Designing an antibody Fv against a DUF3572 family protein

Target, a DUF3572 family protein: MIDSTGHRISAEQAEEIATQALVQMTSDPEQVGRFLATSGIGPEAIRTAAAEPGFLAGVLEFYMSDEALLLAFCENAGIRPTMIAAARHVLAKDLPNDA

Starting heavy (HC) and light (LC) chains, each numbered sequentially: VH: QVQLVQSGAEVKKPGSSVKVSCKASGGTLSNYRVGWVRQAPGQGLEWVGSVIPVIDLTNYARKFQGRVTITADKSSNIAYMELTSLRFEDTAVYYCARPPFRTFGLFDLSDERYKEVWGQGTTVTVSS VL: QSALTQPPSASGSPGQSVTISCTGTYNDVGDDSLFSWYQQHAGKVPKLMIFEDSNRPSGVPDRFSGSKSGNTASLTVSGLQAEDEADYYCSSYLGVRKGYVFGGGTKLTVL

Every structure and binding effect here is computed, and none is measured.

1. Will the target be bound less tightly after swapping LC Tyr93 to Thr and LC Gly95 to Ser? Prediction: yes, far less tightly. In the starting design, Tyr93 of CDR-L3 rests against target Glu12 and Glu15 and hydrogen-bonds to the latter, while Gly95 grazes Glu15. The variant has no reliable pose. Threonine may lack the reach, or the loop may need glycine's flexibility. The starting design remains the current lead.

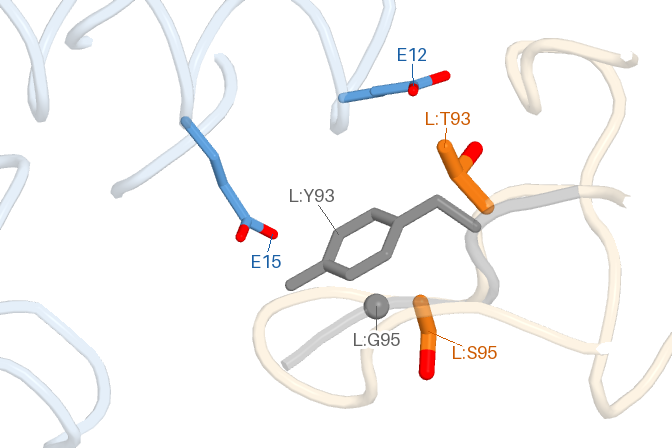
LC Tyr93 to Thr and Gly95 to Ser, overlaid on the earlier pose by target Glu12 and Glu15, with old side chains gray, new ones orange and target residues blue. In every panel, a dashed line is a polar contact in that particular model; some don't hold up in repeat predictions, and the text doesn't count them.

2. Suppose someone swaps HC Arg102 to Ala. Would that be an upgrade for binding? Prediction: no, more of a wash. This CDR-H3 arginine lies against target Glu12 and forms a salt bridge with Glu15; alanine only brushes target Gln13. HC Phe101 picks up contact with target Glu16, which may compensate. The salt bridge looks dispensable, and the lead is unchanged.

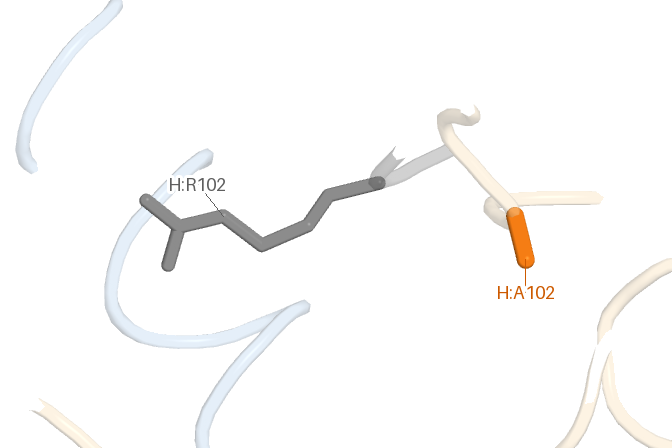
HC Arg102 to Ala, with the old binder overlaid on the new pose.

3. Is HC Leu57 to Phe an upgrade? Prediction: no, more of a sidegrade. In CDR-H2, leucine touches target Ala50, and the larger ring reaches Ala51 too. LC Val96 also gains contact with target Glu15. The site appears to accept either hydrophobic side chain without rewarding bulk, so leucine stays.

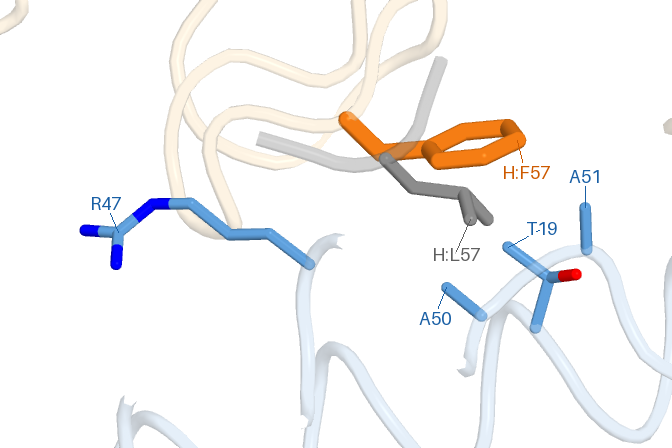
HC Leu57 to Phe among target Thr19, Arg47, Ala50 and Ala51.

4. Quick question: does HC Ile52 to Leu, together with HC Phe104 to Met, improve binding? Prediction: no, it binds worse. Leu52 settles against target Thr19, which isoleucine only skims, but position 104 leaves target Glu12 and Gln13 for Met83. The pose shifts, and HC Val54 loses target Val23. New salt bridges, from HC Arg33 to target Glu15 and HC Arg102 to target Glu12, apparently cannot make up the difference. Neither swap is kept.

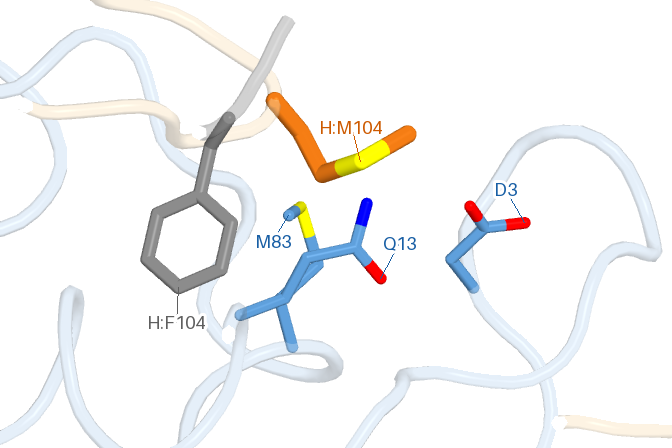
HC Phe104 to Met near target Asp3, Gln13 and Met83, with the old binder overlaid on the new pose.

5. Where does LC Tyr93 to Trp plus LC Tyr100 to Phe belong: stronger binder, weaker binder, or no change? Prediction: stronger binder. Tryptophan keeps an aromatic ring against target Glu12 but gives up tyrosine's contact and hydrogen bond with Glu15. Position 100 goes from grazing target Glu12 to having no lasting contact. These contacts do not explain the gain, and neither swap can claim it alone. This variant becomes the current lead.

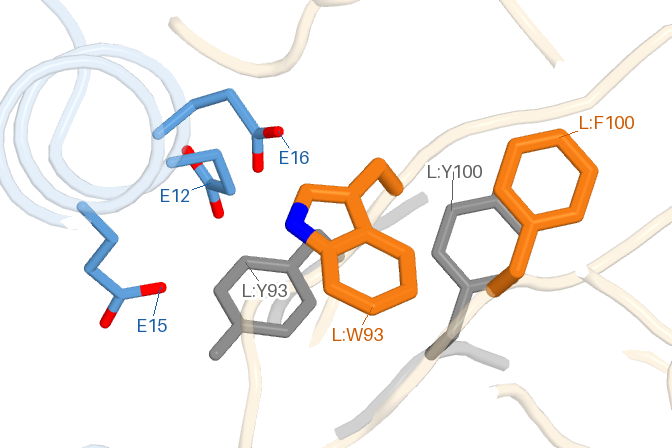
LC Tyr93 to Trp and Tyr100 to Phe beside target Glu12, Glu15 and Glu16.

6. Will the target be bound less tightly after HC Val54 to Thr and LC Val96 to His? Prediction: no, about equally tightly. Thr54 retains contact with target Val23 and hydrogen-bonds to Thr26. His96 keeps valine's contacts with target Glu15 and Ala51 and adds a hydrogen bond to Glu15. Meanwhile HC Phe107 loses target Ile79, and LC Arg97 loses its salt bridge with target Glu52. Gains and losses may cancel; both valines stay.

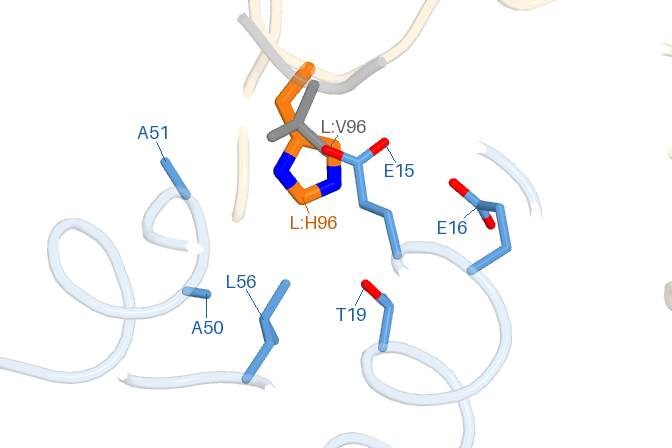
LC Val96 to His near target Glu15, Glu16, Thr19 and Ala51.

7. Suppose someone swaps LC Leu34 to Ile and LC Leu94 to Tyr. Would that be an upgrade? Prediction: no, a downgrade. In CDR-L1, Leu34 touches target Gln13, and isoleucine extends this to Ser10 and Glu12. Tyr94 loses leucine's faint touch on target Glu12. The contacts offer little explanation, though either new shape might strain its loop. The current lead stands.

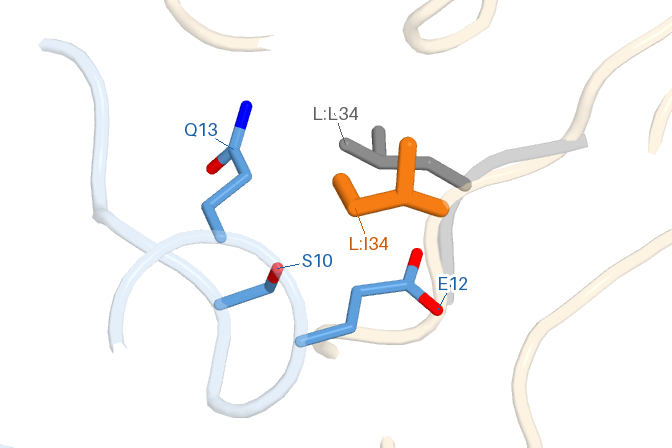
LC Leu34 to Ile beside target Ser10, Glu12 and Gln13.

8. Is HC Leu29 to Phe an upgrade? Prediction: no, a downgrade. Neither side chain at this CDR-H1 position makes lasting contact with the target, and HC Leu106 even gains contact with target Ile17. The cost is presumably indirect, perhaps from a bulky ring disturbing the loop's internal packing. Leucine stays.

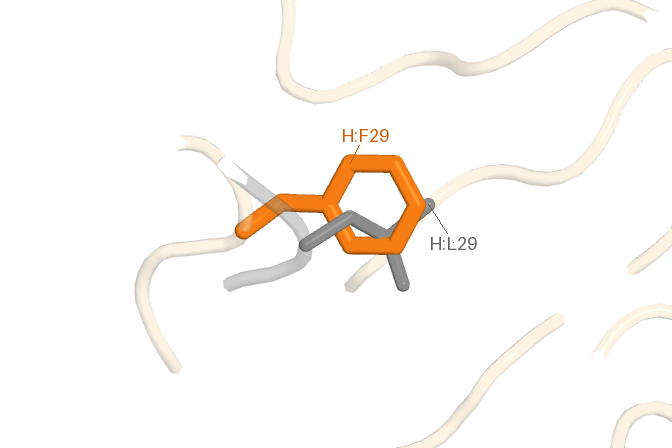
HC Leu29 to Phe, with no target residue near enough to draw.

9. Does HC Arg33 to Lys, with HC Leu57 to Arg, make the binder hold the target better? Prediction: no, it binds far worse. In the current lead, Arg33 forms a salt bridge with target Glu16, and Leu57 sits on target Ala50. The variant cannot be placed with confidence. Lysine keeps the charge but lacks arginine's flat hydrogen-bonding head, while Arg57 would bring positive charge to a nonpolar spot near target Arg47. Either could be responsible, and both are dropped.

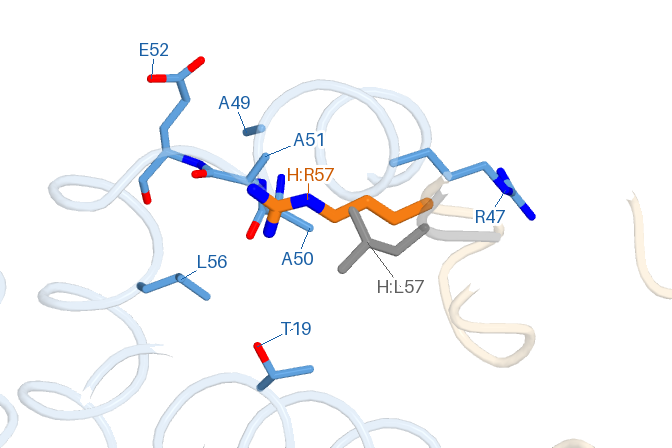
HC Leu57 to Arg, overlaid on the earlier pose near target Arg47, Ala50 and Ala51.

10. Stronger binder, weaker binder, or no change: which fits HC Pro99 to Ile plus LC Trp93 to Tyr? Prediction: stronger binder. The restored tyrosine keeps target Glu12 and now touches and hydrogen-bonds to Glu16. Position 99 has no steady target contact either way, yet its CDR-H3 neighbors change: HC Phe101 gains target Thr19 and Val23, HC Tyr114 bonds to the backbone of target Asn76, and HC Phe107 loses target Ala77. Removing proline may let the loop resettle, though the swaps are not tested separately. This is now the current lead, with LC Phe100 carried along.

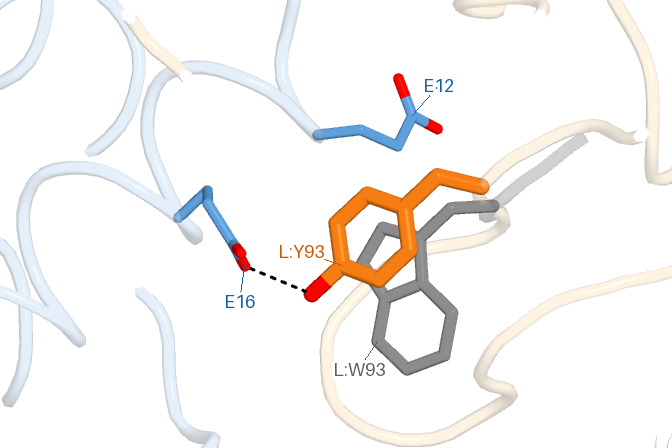
LC Trp93 to Tyr beside target Glu12 and Glu16.

11. Will the target be bound less tightly after LC Asp32 to Asn? Prediction: no, about equally tightly. Asparagine preserves this CDR-L1 contact with target Ser10 but, being neutral, loses the salt bridge with target Arg8. That pairing on a target loop seems to contribute little. Aspartate stays.

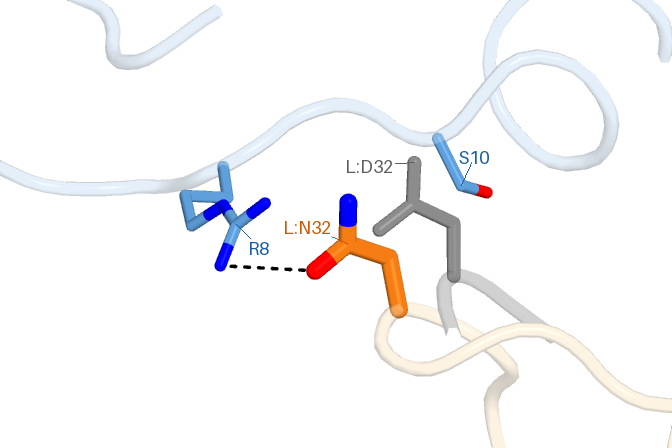
LC Asp32 to Asn next to target Arg8 and Ser10.

12. Suppose someone swaps LC Glu52 to Arg and LC Gly95 to Val. Would that be an upgrade? Prediction: no, a large downgrade. Glu52, in CDR-L2, grazes target Gln13, and Gly95 grazes target Glu12 and Glu15; neither replacement holds a contact. LC Tyr93 also lets go of target Glu16, and LC Val96 of target Ala51. Losses on both sides of position 95 suggest that branched valine distorts CDR-L3, but the charge reversal may contribute. Both swaps are discarded.

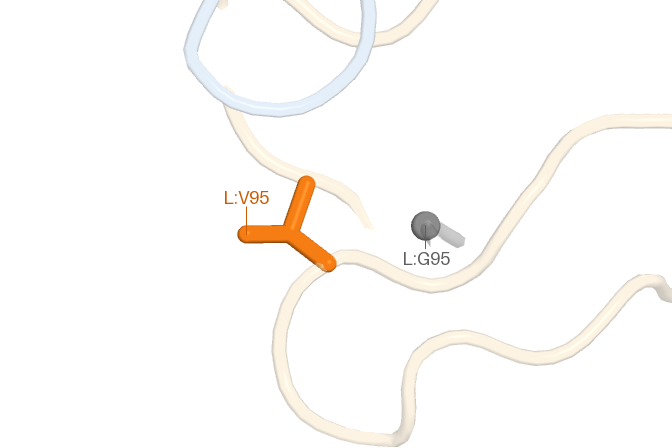
LC Gly95 to Val, with the old binder overlaid on the new pose.

13. Is HC Phe101 to Asn, combined with HC Tyr114 to Leu, an upgrade? Prediction: no, a downgrade. Phe101 lies along a target helix across Glu16, Thr19, Gln20 and Val23, whereas the smaller asparagine keeps only Gln20. Leucine has no hydroxyl to continue Tyr114's bond to the backbone of target Asn76. LC Asp32 also loses its salt bridge with target Arg8. The lost CDR-H3 contacts probably outweigh new packing by HC Leu57 and Leu106, and the current lead holds.

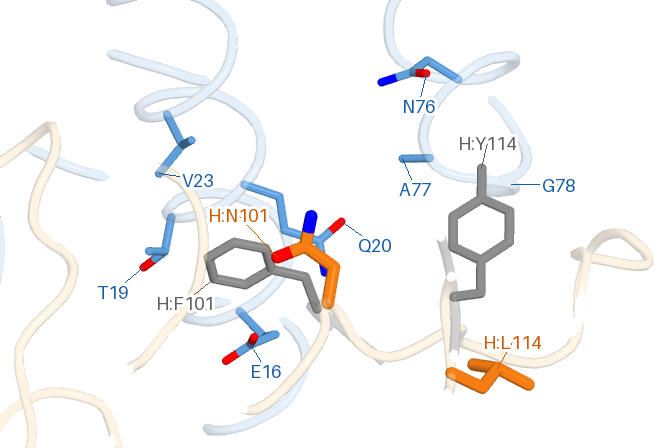
HC Phe101 to Asn and Tyr114 to Leu, with target Glu16, Thr19, Gln20, Val23 and Asn76.

14. Quick question: does HC Phe101 to His improve binding? Prediction: no, binding stays about the same. Histidine gives up target Thr19 and Val23, keeps Gln20 and hydrogen-bonds to Glu16. A polar ring can apparently trade some packing for a bond to the carboxylate. Phenylalanine stays.

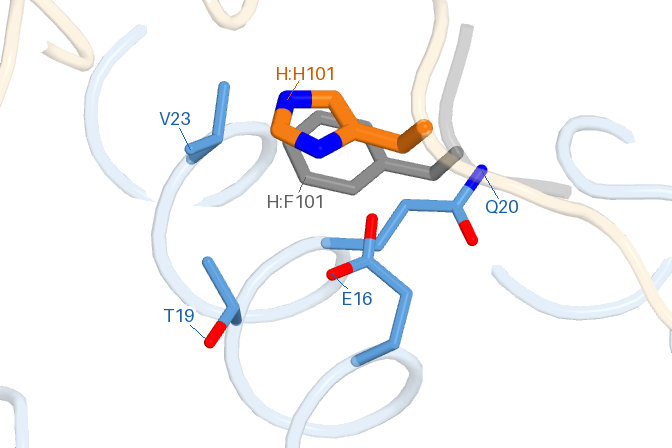
HC Phe101 to His beside target Glu16, Thr19, Gln20 and Val23.

15. Do HC Arg33 to Asp and HC Leu106 to Pro give a stronger binder, a weaker binder, or no change? Prediction: a much weaker binder. In the current lead, Arg33 pairs with target Glu16, and Leu106 leans on target Arg80. No dependable pose emerges for the variant. Aspartate would likely repel that glutamate, and proline could kink CDR-H3, so the blame cannot be divided. Neither swap goes forward.

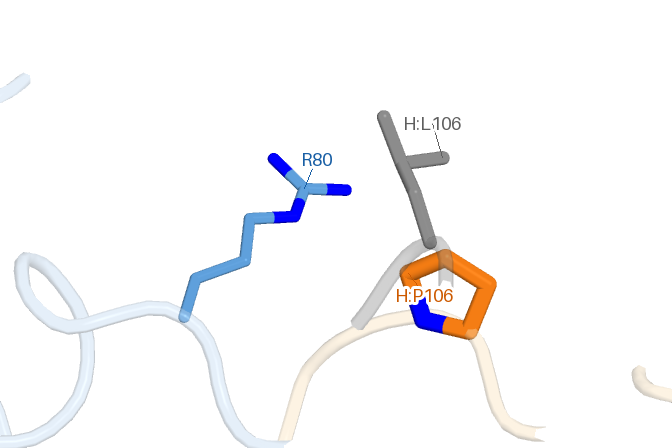
HC Leu106 to Pro, overlaid on the earlier pose by target Arg80.

16. Will the target be bound less tightly after HC Arg113 to Val? Prediction: no, about equally tightly. Short, nonpolar valine loses arginine's hydrogen bond to target Asn76. Elsewhere, HC Phe104 gains target Glu16, LC Val96 trades target Ala51 for Thr19, and LC Arg97 bonds to the backbone of target Ala51. These adjustments may cover the loss. Arginine stays.

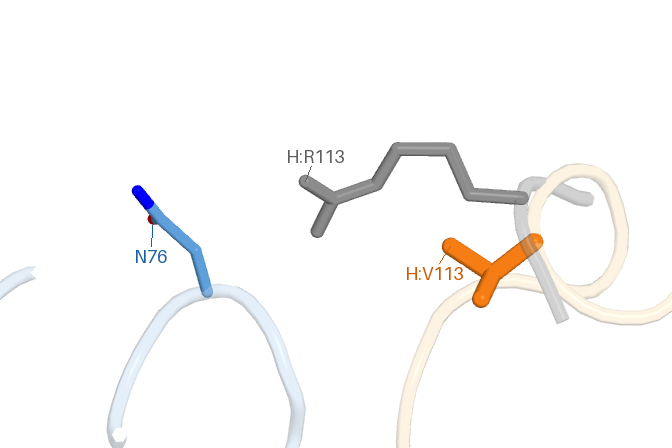
HC Arg113 to Val near target Asn76.

17. Suppose someone swaps LC Leu34 to Arg. Would that be an upgrade for binding? Prediction: yes, an upgrade. Leucine simply rests against target Gln13. Arginine keeps that contact and adds hydrogen bonds to Gln13 and the backbone of target Arg8. LC Glu52 now bonds to target Gln13 too, and HC Val54 gains target Thr26. A long hydrogen-bond donor seems to suit this polar patch, offering what leucine and isoleucine cannot. This variant becomes the current lead.

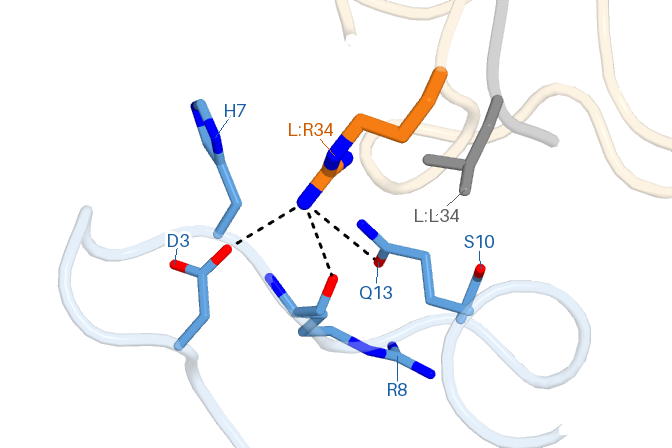
LC Leu34 to Arg among target Asp3, His7, Arg8, Ser10 and Gln13.

The best design overall is variant 17: VH: QVQLVQSGAEVKKPGSSVKVSCKASGGTLSNYRVGWVRQAPGQGLEWVGSVIPVIDLTNYARKFQGRVTITADKSSNIAYMELTSLRFEDTAVYYCARIPFRTFGLFDLSDERYKEVWGQGTTVTVSS VL: QSALTQPPSASGSPGQSVTISCTGTYNDVGDDSRFSWYQQHAGKVPKLMIFEDSNRPSGVPDRFSGSKSGNTASLTVSGLQAEDEADYYCSSYLGVRKGFVFGGGTKLTVL

It differs from the start by HC Pro99 to Ile, LC Leu34 to Arg and LC Tyr100 to Phe. It is predicted to bind far better, with a confidently modelled interface.

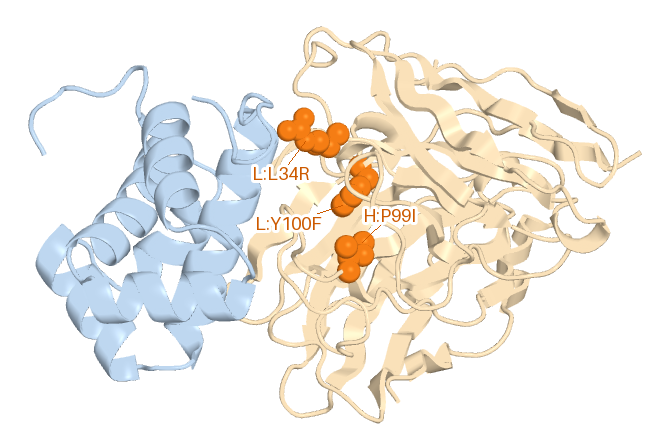
The final complex, target pale blue and binder pale orange, with side chains that differ from the start as orange spheres.

So what does this target want? The predictions favor a binder that covers its helix from Glu12 to Thr26. The acidic part takes positive charge from HC Arg33 and an aromatic ring from LC Tyr93, both meeting target Glu16. A long donor, LC Arg34, suits target Gln13 and the Arg8 backbone. Farther along, a ring at HC 101, phenylalanine or histidine, lies against the helix, while HC Phe104 covers target Ile9, Gln13 and Ile17, and hydrophobic HC Val54 and Ile55 cover target Val23.

Around that helix, the model places HC Asp56 against target Arg47, hydrophobic HC Leu57 on target Ala50, LC Val96 and Arg97 on target Ala51, and the hydroxyl of HC Tyr114 at the backbone of target Asn76. The charges of HC Arg102, HC Arg113 and LC Asp32 each appear optional.

The predictions argue against a bulky ring at HC 29. They also caution against replacing HC Arg33, HC Phe104 or LC Gly95, shrinking the rings at LC 93 or HC 101, or putting arginine at HC 57 or proline at HC 106, although all that evidence comes from paired swaps. Added contacts alone do not reliably improve predicted binding, and residues that never touch the target can still matter.